# Nanobody mutations against an alphaproteobacterial Integron protein

The target is a protein listed as Integron, from Alphaproteobacteria, possibly a single domain of it.

Target sequence: MTAKTQTFLLGMALLAAATTSSGSQEGFKRPSKPVMIEGGTGLDPCSNAYVKGLDPNGDGWLAVKAAPDIKSKRIDKIHNGQEVFVCAERGDWLGVVYIKGDFEPCGVTTDWRETAPYTGPCSSGWAHRKFIEIYAG

Starting nanobody, numbered sequentially like the target and not by an antibody scheme: QVQLVESGGGLVQAGGSLRLSCAASGSISRFNSVGWYRQAPGKQRELVAAILRNGYIIYADSVKGRFTLSRDNAKNTVYLQMNSLKPEDTAVYYCNVNSSGYYWGQGTQVTVSS

Predicted complex (target, then binder):
């Protein structure tokens, strides 16, 4: 009559893992190819940069892509003057982490113990290097 | 929903100075950037100076060392101090903020006579 309690806890753990990995929140806000943050160096893993060179006469914007590929889905738009941290590079694509909306510490201005995908509270994705100016790091 | 009001433009002789002000209706510390663009007749609008959220300041190469951008967060105001003005600085100057897009002031005319 009391043999059921242990089975329920194991079932909930598996369901919780599956549900926490499900789909987009507010659309496709996370990149399908994660931005990897380099660790084990004892140094800050990312460079400070900003978006520049977009045409201000329109609503000029820079695509943030889901992967470092021209064919991948756009997951965000960013504009001239947006601060970004440059944390990775794949060809002409920079892996960026940035604050969107209210301030949240991104957690990429101190060393990381090991290389890992970015899963912190800030936005991340892939942007073309042509419109990114690195100024520190 | 940001309203920007520029002031301080005018006519000045070459080598002179002007100070532009831009008062914002909302908190400027929340924007991705706040600053100034300018547009001369027949030219594209170009960045003059901007302050990023973290306080880093961008200047166009043509104004470095002559122009100084600053902000007063308590007054929601940015200032552009323009020294050693040249005729090439003649333009309409626009206050700009960037958030989810670009927001612009009406523009203020700066004319530098030789």
């Amino acid at each position: 009559m009391t043999a059921k309690t242990q089975t329920f806890l194991l079932g909930m753990a598996l369901l919780a893992a599956a549900t926490t990995s499900s789909g987009s929140q507010e659309g496709f806000k996370r990149p399908s190819k994660p931005v990897m943050i380099e660790g084990g160096t004892g140094l800050d893993p990312c460079s400070n940069a900003y978006v520049k060179g977009l045409d201000p006469n329109g609503d000029g914007w820079l695509a943030v892509k889901a992967a470092p590929d021209i064919k991948s889905k756009r997951i965000d738009k960013i504009h001239n003057g947006q601060e970004v941290f440059v944390c990775a590079e794949r060809g002409d694509w920079l892996g960026v982490v940035y604050i969107k909306g209210d301030f949240e510490p991104c957690g990429v201005t101190t060393d990381w113990r090991e290389t890992a995908p970015y899963t912190g509270p800030c936005s991340s994705g892939w942007a073309h290097r042509k419109f990114i100016e690195i100024y520190a790091g | 929903q940001v309203q920007l009001v520029e002031s301080g433009g005018g006519l000045v002789q070459a080598g002179g100075s002007l100070r532009l002000s831009c008062a914002a209706s909302g908190s400027i510390s929340r924007f991705n950037s706040v600053g100034w663009y300018r547009q001369a007749p027949g030219k594209q609008r170009e960045l003059v100076a901007a302050i990023l959220r973290n306080g880093y300041i961008i200047y166009a190469d043509s104004v470095k060392g002559r122009f100084t951008l600053s902000r007063d967060n308590a007054k929601n105001t940015v200032y552009l101090q323009m020294n050693s003005l040249k005729p090439e600085d003649t333009a309409v100057y626009y206050c700009n903020v960037n958030s989810s897009g670009y927001y612009w002031g009406q523009g203020t005319q700066v004319t530098v006579s030789s």

All structures and binding changes here are computed from predicted interfaces, and none is measured.

## Trial 1: R53G

R53G, in the binder's CDR2, is predicted to be strongly deleterious, and the starting design remains the incumbent. R53 hydrogen-bonds through its backbone to the target's strand residue E83 and also bonds to the backbone of target G101. With glycine, no reliable binding mode emerges. Losing the long side chain probably removes an anchor, and the added flexibility may loosen the backbone bond.

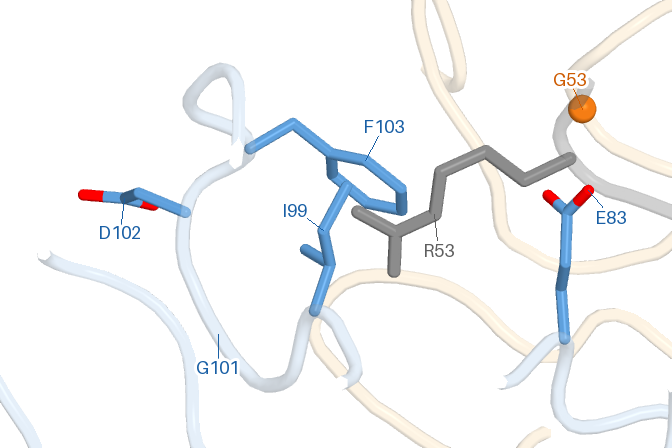
R53G near target E83, G101 and D102, with the old side chain gray, the new one orange and target residues blue. In every panel, a dashed line is a polar contact in that particular model; some don't hold up in repeat predictions, and the text doesn't count them.

## Trial 2: I58L/Y102K

I58L/Y102K is far inferior by the score and is dropped. In the incumbent, CDR2 residue I58 rests against target Y50, while CDR3 residue Y102 lies against target G60, H79 and N80 and hydrogen-bonds to G60 and N80. The variant cannot be placed with confidence. Either the altered branching at 58 or the new charge at 102 could be responsible.

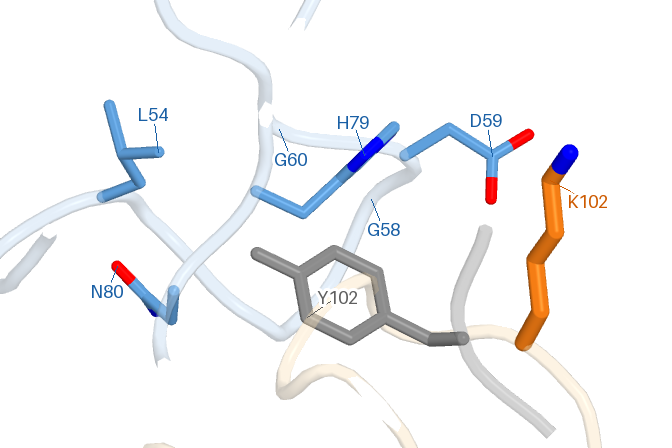
Y102K, laid onto the earlier design's pose, near target G60, H79 and N80.

## Trial 3: N32Q/Y56H

N32Q/Y56H is expected to help and becomes the incumbent. In CDR1, Q32 stays against target Q82 but lacks the hydrogen bond N32 made there. In CDR2, H56 keeps the tyrosine's contact with target Y135 and gives up Y50. Binder N98 also loses its packing against target H79. These losses do not explain the gain, and neither mutation can be credited alone.

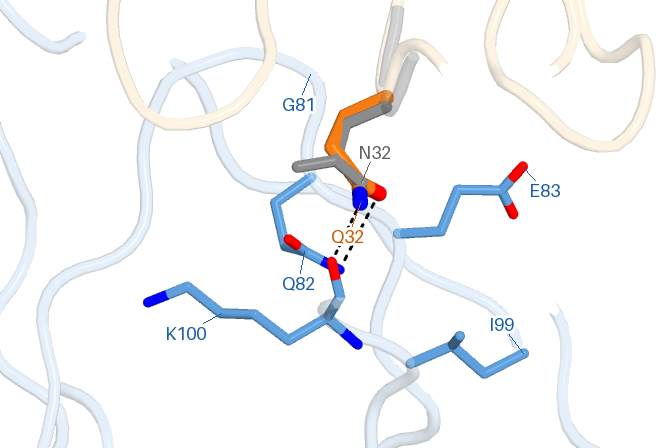
N32Q near target G81, Q82 and I99.

## Trial 4: R30K/H56D

R30K/H56D is expected to hurt badly and is discarded. CDR1 residue R30 forms a salt bridge with the target's loop residue D102, and binder H56 leans on target Y135. The variant's placement is uncertain. Lysine keeps the charge but lacks arginine's forked bonding group, while aspartate replaces a ring with a carboxylate beside an aromatic surface. Either could matter.

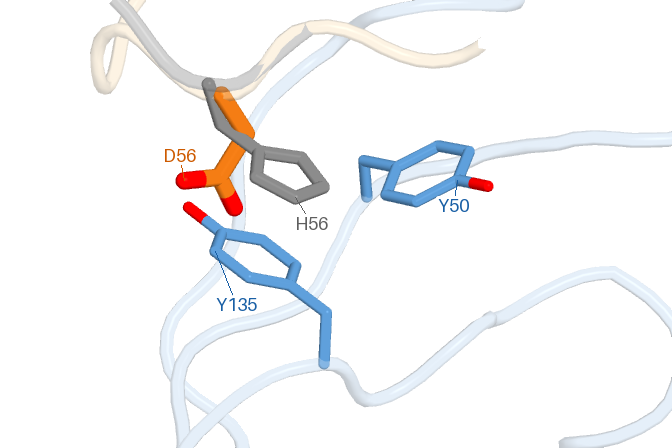
H56D, laid onto the earlier design's pose, near target Y50 and Y135.

## Trial 5: I58K

I58K is predicted to be highly deleterious, so the incumbent stands. The binder's isoleucine covers target Y50, whereas the lysine variant has no dependable pose. This strand tyrosine appears to suit a compact hydrophobic partner better than a flexible, charged one.

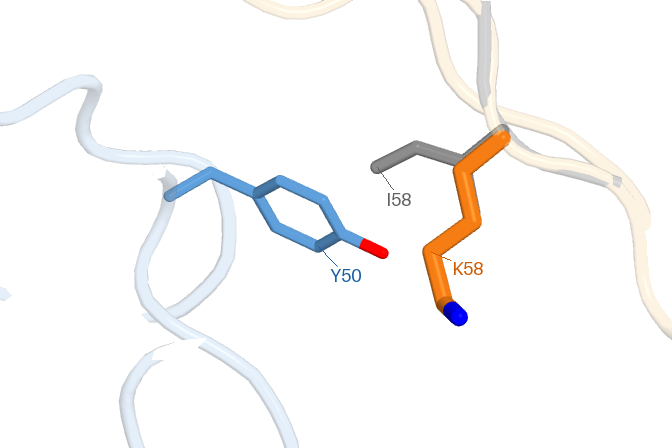
I58K, laid onto the earlier design's pose, beside target Y50.

## Trial 6: Q32N/S33T

By the score, Q32N/S33T is greatly inferior and is set aside. In the incumbent's CDR1, Q32 meets target Q82 and S33 grazes N80 and G81. The variant finds no convincing position. Asparagine at 32 was workable in the starting design, so suspicion falls on threonine's extra methyl crowding the target, although that change is not isolated.

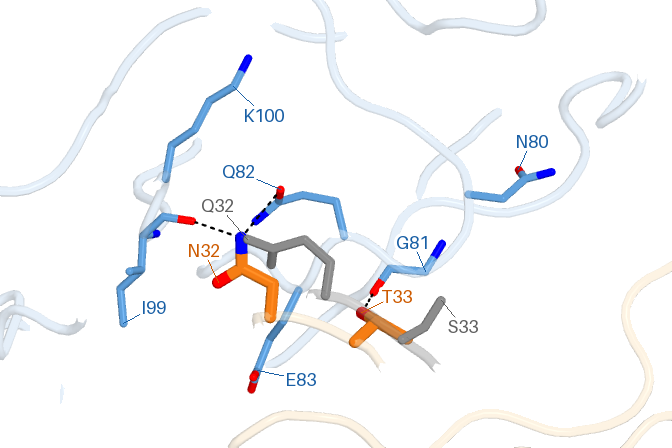
Q32N/S33T near target N80, G81 and Q82.

## Trial 7: Y102V

Y102V is expected to hurt severely and is not kept. The binder's tyrosine spans target D59, G60, H79 and N80, bonding to the backbones of G60 and N80. Valine reaches only H79, and binder R53 loses its backbone bond to target E83. A short, branched side chain seems unable to fill this site.

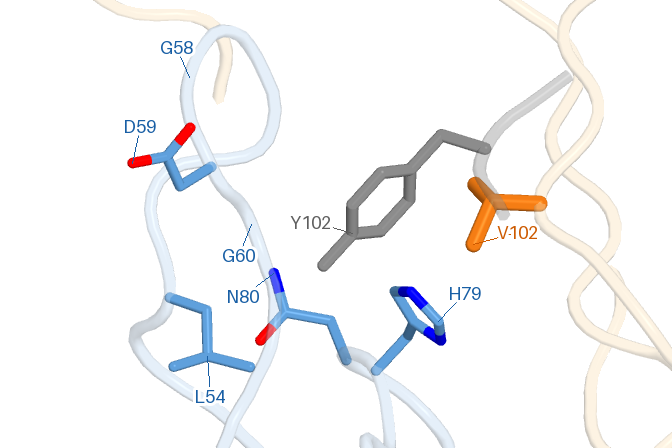
Y102V near target D59, G60, H79 and N80.

## Trial 8: H56L

H56L is far inferior to the incumbent by the score and is rejected. Histidine touches target Y135, while leucine touches both Y135 and Y50, so the contacts do not account for the loss. The site may prefer a flat ring, such as histidine or the original tyrosine, over an aliphatic side chain.

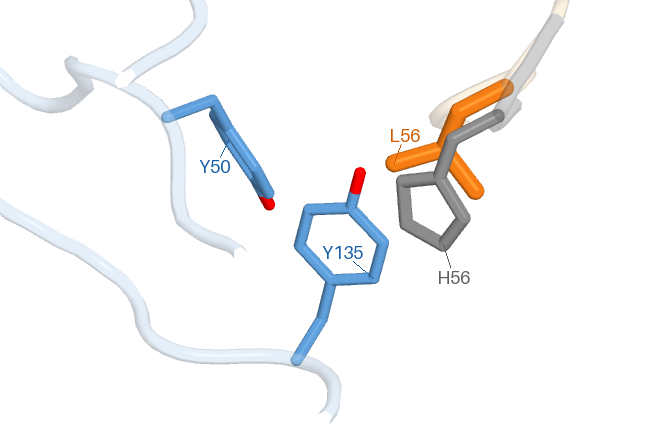
H56L beside target Y50 and Y135.

## Trial 9: Y102G

The model predicts Y102G to be strongly deleterious, leaving the incumbent unchanged. The tyrosine's contacts around target G60, H79 and N80 vanish, and the binder adopts a different pose in which G102 only brushes target G101. The side chain at 102 evidently helps set the modelled orientation.

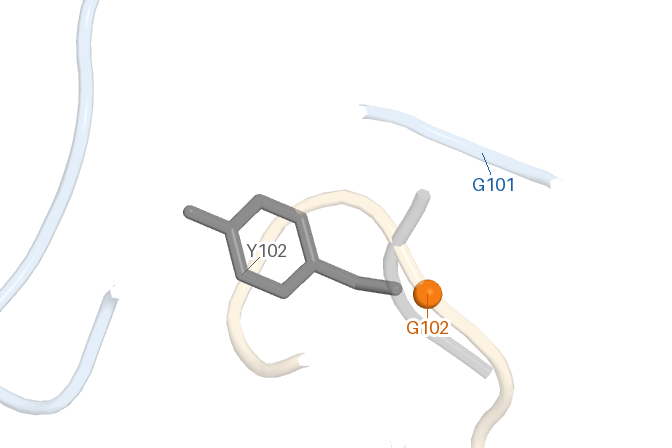
Y102G near target G101, with the old binder laid onto the new pose.

## Trial 10: G101V

G101V, in the binder's CDR3, is expected to hurt and is not carried forward. The glycine lightly touches target H79, and valine makes no consistent target contact. With so little direct interaction at stake, the cost may come from restricting the loop next to Y102.

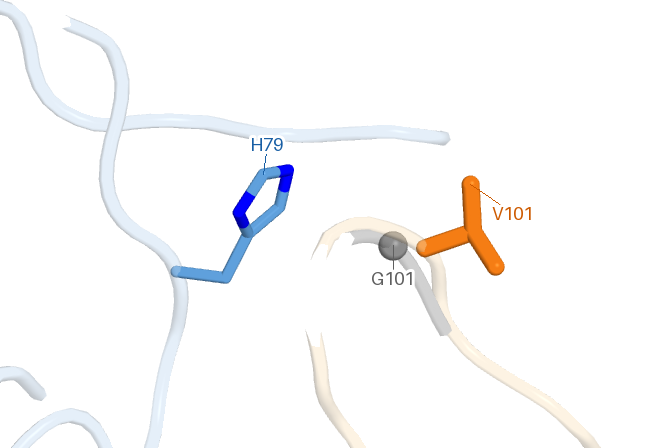
Binder G101V near target H79.

## Trial 11: Q32L/S33N

Q32L/S33N is predicted to be very deleterious and is abandoned. Binder Q32 had lain against target Q82, with S33 just reaching N80 and G81, but the variant cannot be positioned reliably. Leucine removes an amide beside a polar partner, and asparagine enlarges position 33. Crowding at 33 would also fit trial 6, though neither pair establishes it.

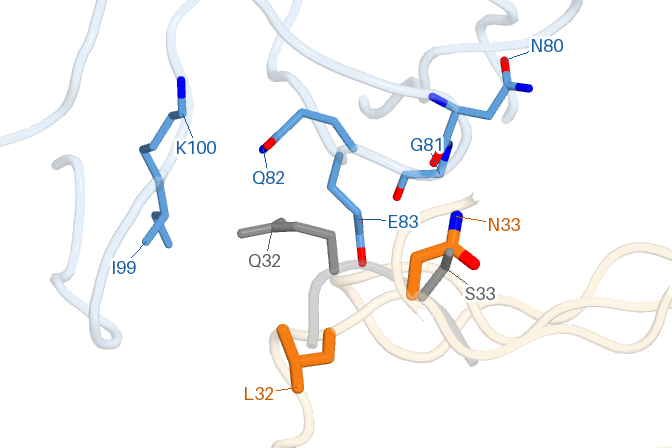
Q32L/S33N, laid onto the earlier design's pose, near target N80, G81 and Q82.

## Trial 12: Y102R

Y102R is inferior by the score, and the incumbent holds. The binder shifts pose, taking residue 102 away from target H79 and N80. Arginine instead forms a salt bridge with target E104, lies against F28, and hydrogen-bonds to the backbones of E26 and P121. Attractive contacts in another pose do not necessarily repay those given up.

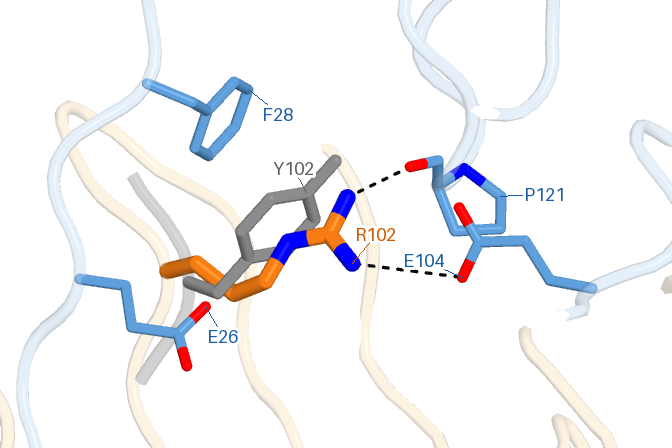
Y102R near target E26, F28, E104 and P121, with the old binder laid onto the new pose.

## Trial 13: Y102S

Y102S is expected to hurt considerably and is dropped. The tyrosine's hold on target G60, H79 and N80 gives way to an uncertain binding mode. Serine retains a hydroxyl but little reach or surface, which suggests, as valine and glycine do, that size matters here.

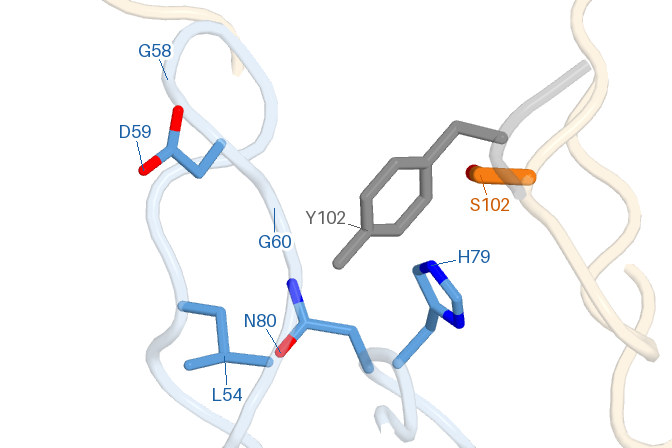
Y102S near target G60, H79 and N80.

## Trial 14: H56Y/N98L

H56Y/N98L is predicted to be deleterious and is not adopted. The restored tyrosine touches target Y135, as histidine does. In CDR3, L98 trades asparagine's hydrogen bond to the target N80 backbone for packing against H79, G81 and Q82. Binder Q32 gains a bond to the target I99 backbone, but R53 loses its backbone bond to target E83, and Y102 loses target G60. The lost bonds may outweigh the added packing, though the two mutations cannot be separated.

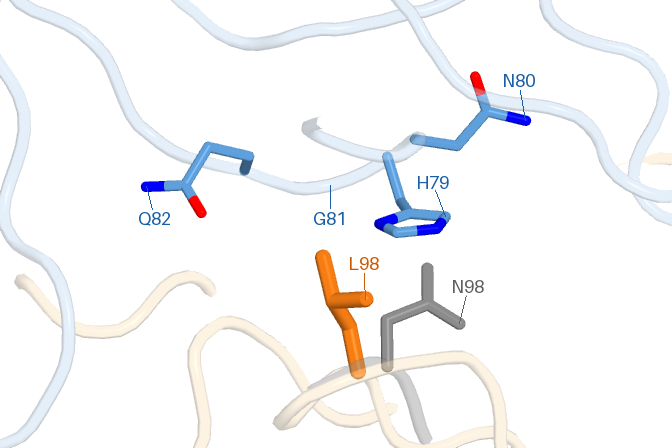
N98L near target H79, N80, G81 and Q82.

## Trial 15: N54S

N54S, in CDR2, is superior by the score and becomes the incumbent. Serine preserves asparagine's backbone bond to target E83 and its other hydrogen bonds to E83 and Y135, shedding only the packing against E83. A small hydroxyl may satisfy the same partners with less crowding.

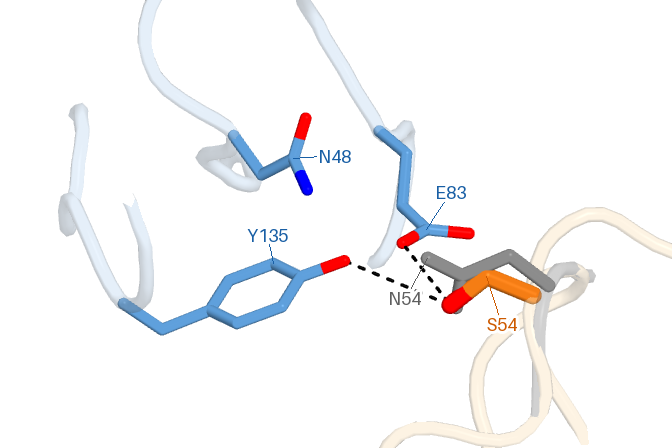
N54S near target N48, E83 and Y135.

## Trial 16: Y102M

Y102M is predicted to be beneficial and takes over as the incumbent. Methionine stays against target H79 and N80 but gives up G60 and the tyrosine's hydrogen bonds. Meanwhile, binder N98 gains a bond to the target H79 backbone. A long, uncharged, flexible side chain may cover this loop while letting N98 settle closer. That reading fits the poor results with short or charged residues, although those variants preceded N54S.

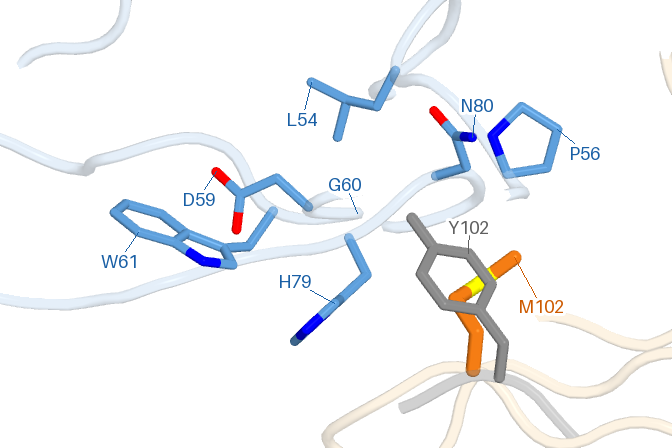
Y102M near target G60, H79 and N80.

## Trial 17: Q32R/N98S

Q32R/N98S is expected to hurt greatly, and the incumbent is retained. By this stage, binder Q32 hydrogen-bonds to target Q82 and the I99 backbone, while N98 bonds to the backbones of target H79 and N80. The variant yields no trustworthy pose. Arginine may be too bulky, or serine too short, to preserve that network.

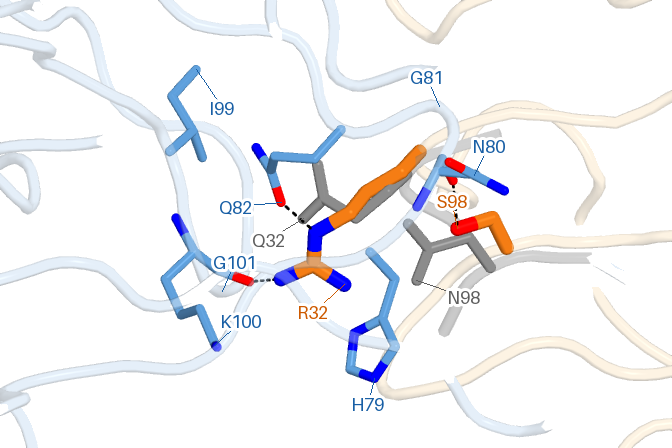
Q32R/N98S near target H79, N80, Q82 and I99.

## The resulting design

The best design carries N32Q/N54S/Y56H/Y102M. It is far superior to the start by the score, and its interface is predicted with confidence.

Final sequence: QVQLVESGGGLVQAGGSLRLSCAASGSISRFQSVGWYRQAPGKQRELVAAILRSGHIIYADSVKGRFTLSRDNAKNTVYLQMNSLKPEDTAVYYCNVNSSGMYWGQGTQVTVSS

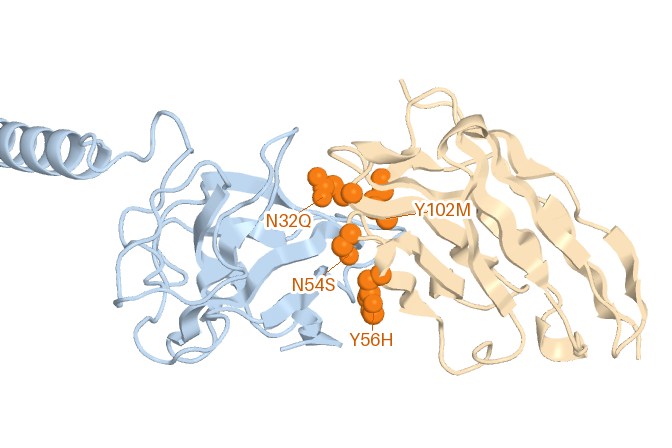
The final complex, with the target pale blue, the binder pale orange and side chains that differ from the start as orange spheres.

## What the predictions favor

On the target's strands, the predictions favor CDR2 backbone bonds from R53 and S54 to E83, with a small hydrogen-bonding side chain at 54. Target Y50 and Y135 suit hydrophobic L52 and I58 and a ring at 56. In CDR1, the favored design sets Q32 against target Q82 and a small S33 against G81, though these positions changed only in pairs.

On the target's loops, H79 and N80 favor a long, uncharged residue at binder position 102, best of all methionine, with N98 bonding to their backbones and glycine kept at binder position 101. Binder R30 pairs with target D102, and R53 reaches the backbone of target G101. Framework residues Y37 and W104, never varied, cover target P56.

The predictions disfavor glycine at binder position 53, leucine at 56, lysine at 58, valine at 101, and short or positively charged side chains at 102. They also caution against judging a mutation by added contacts alone, since shape and a preserved pose appear to matter more on this surface.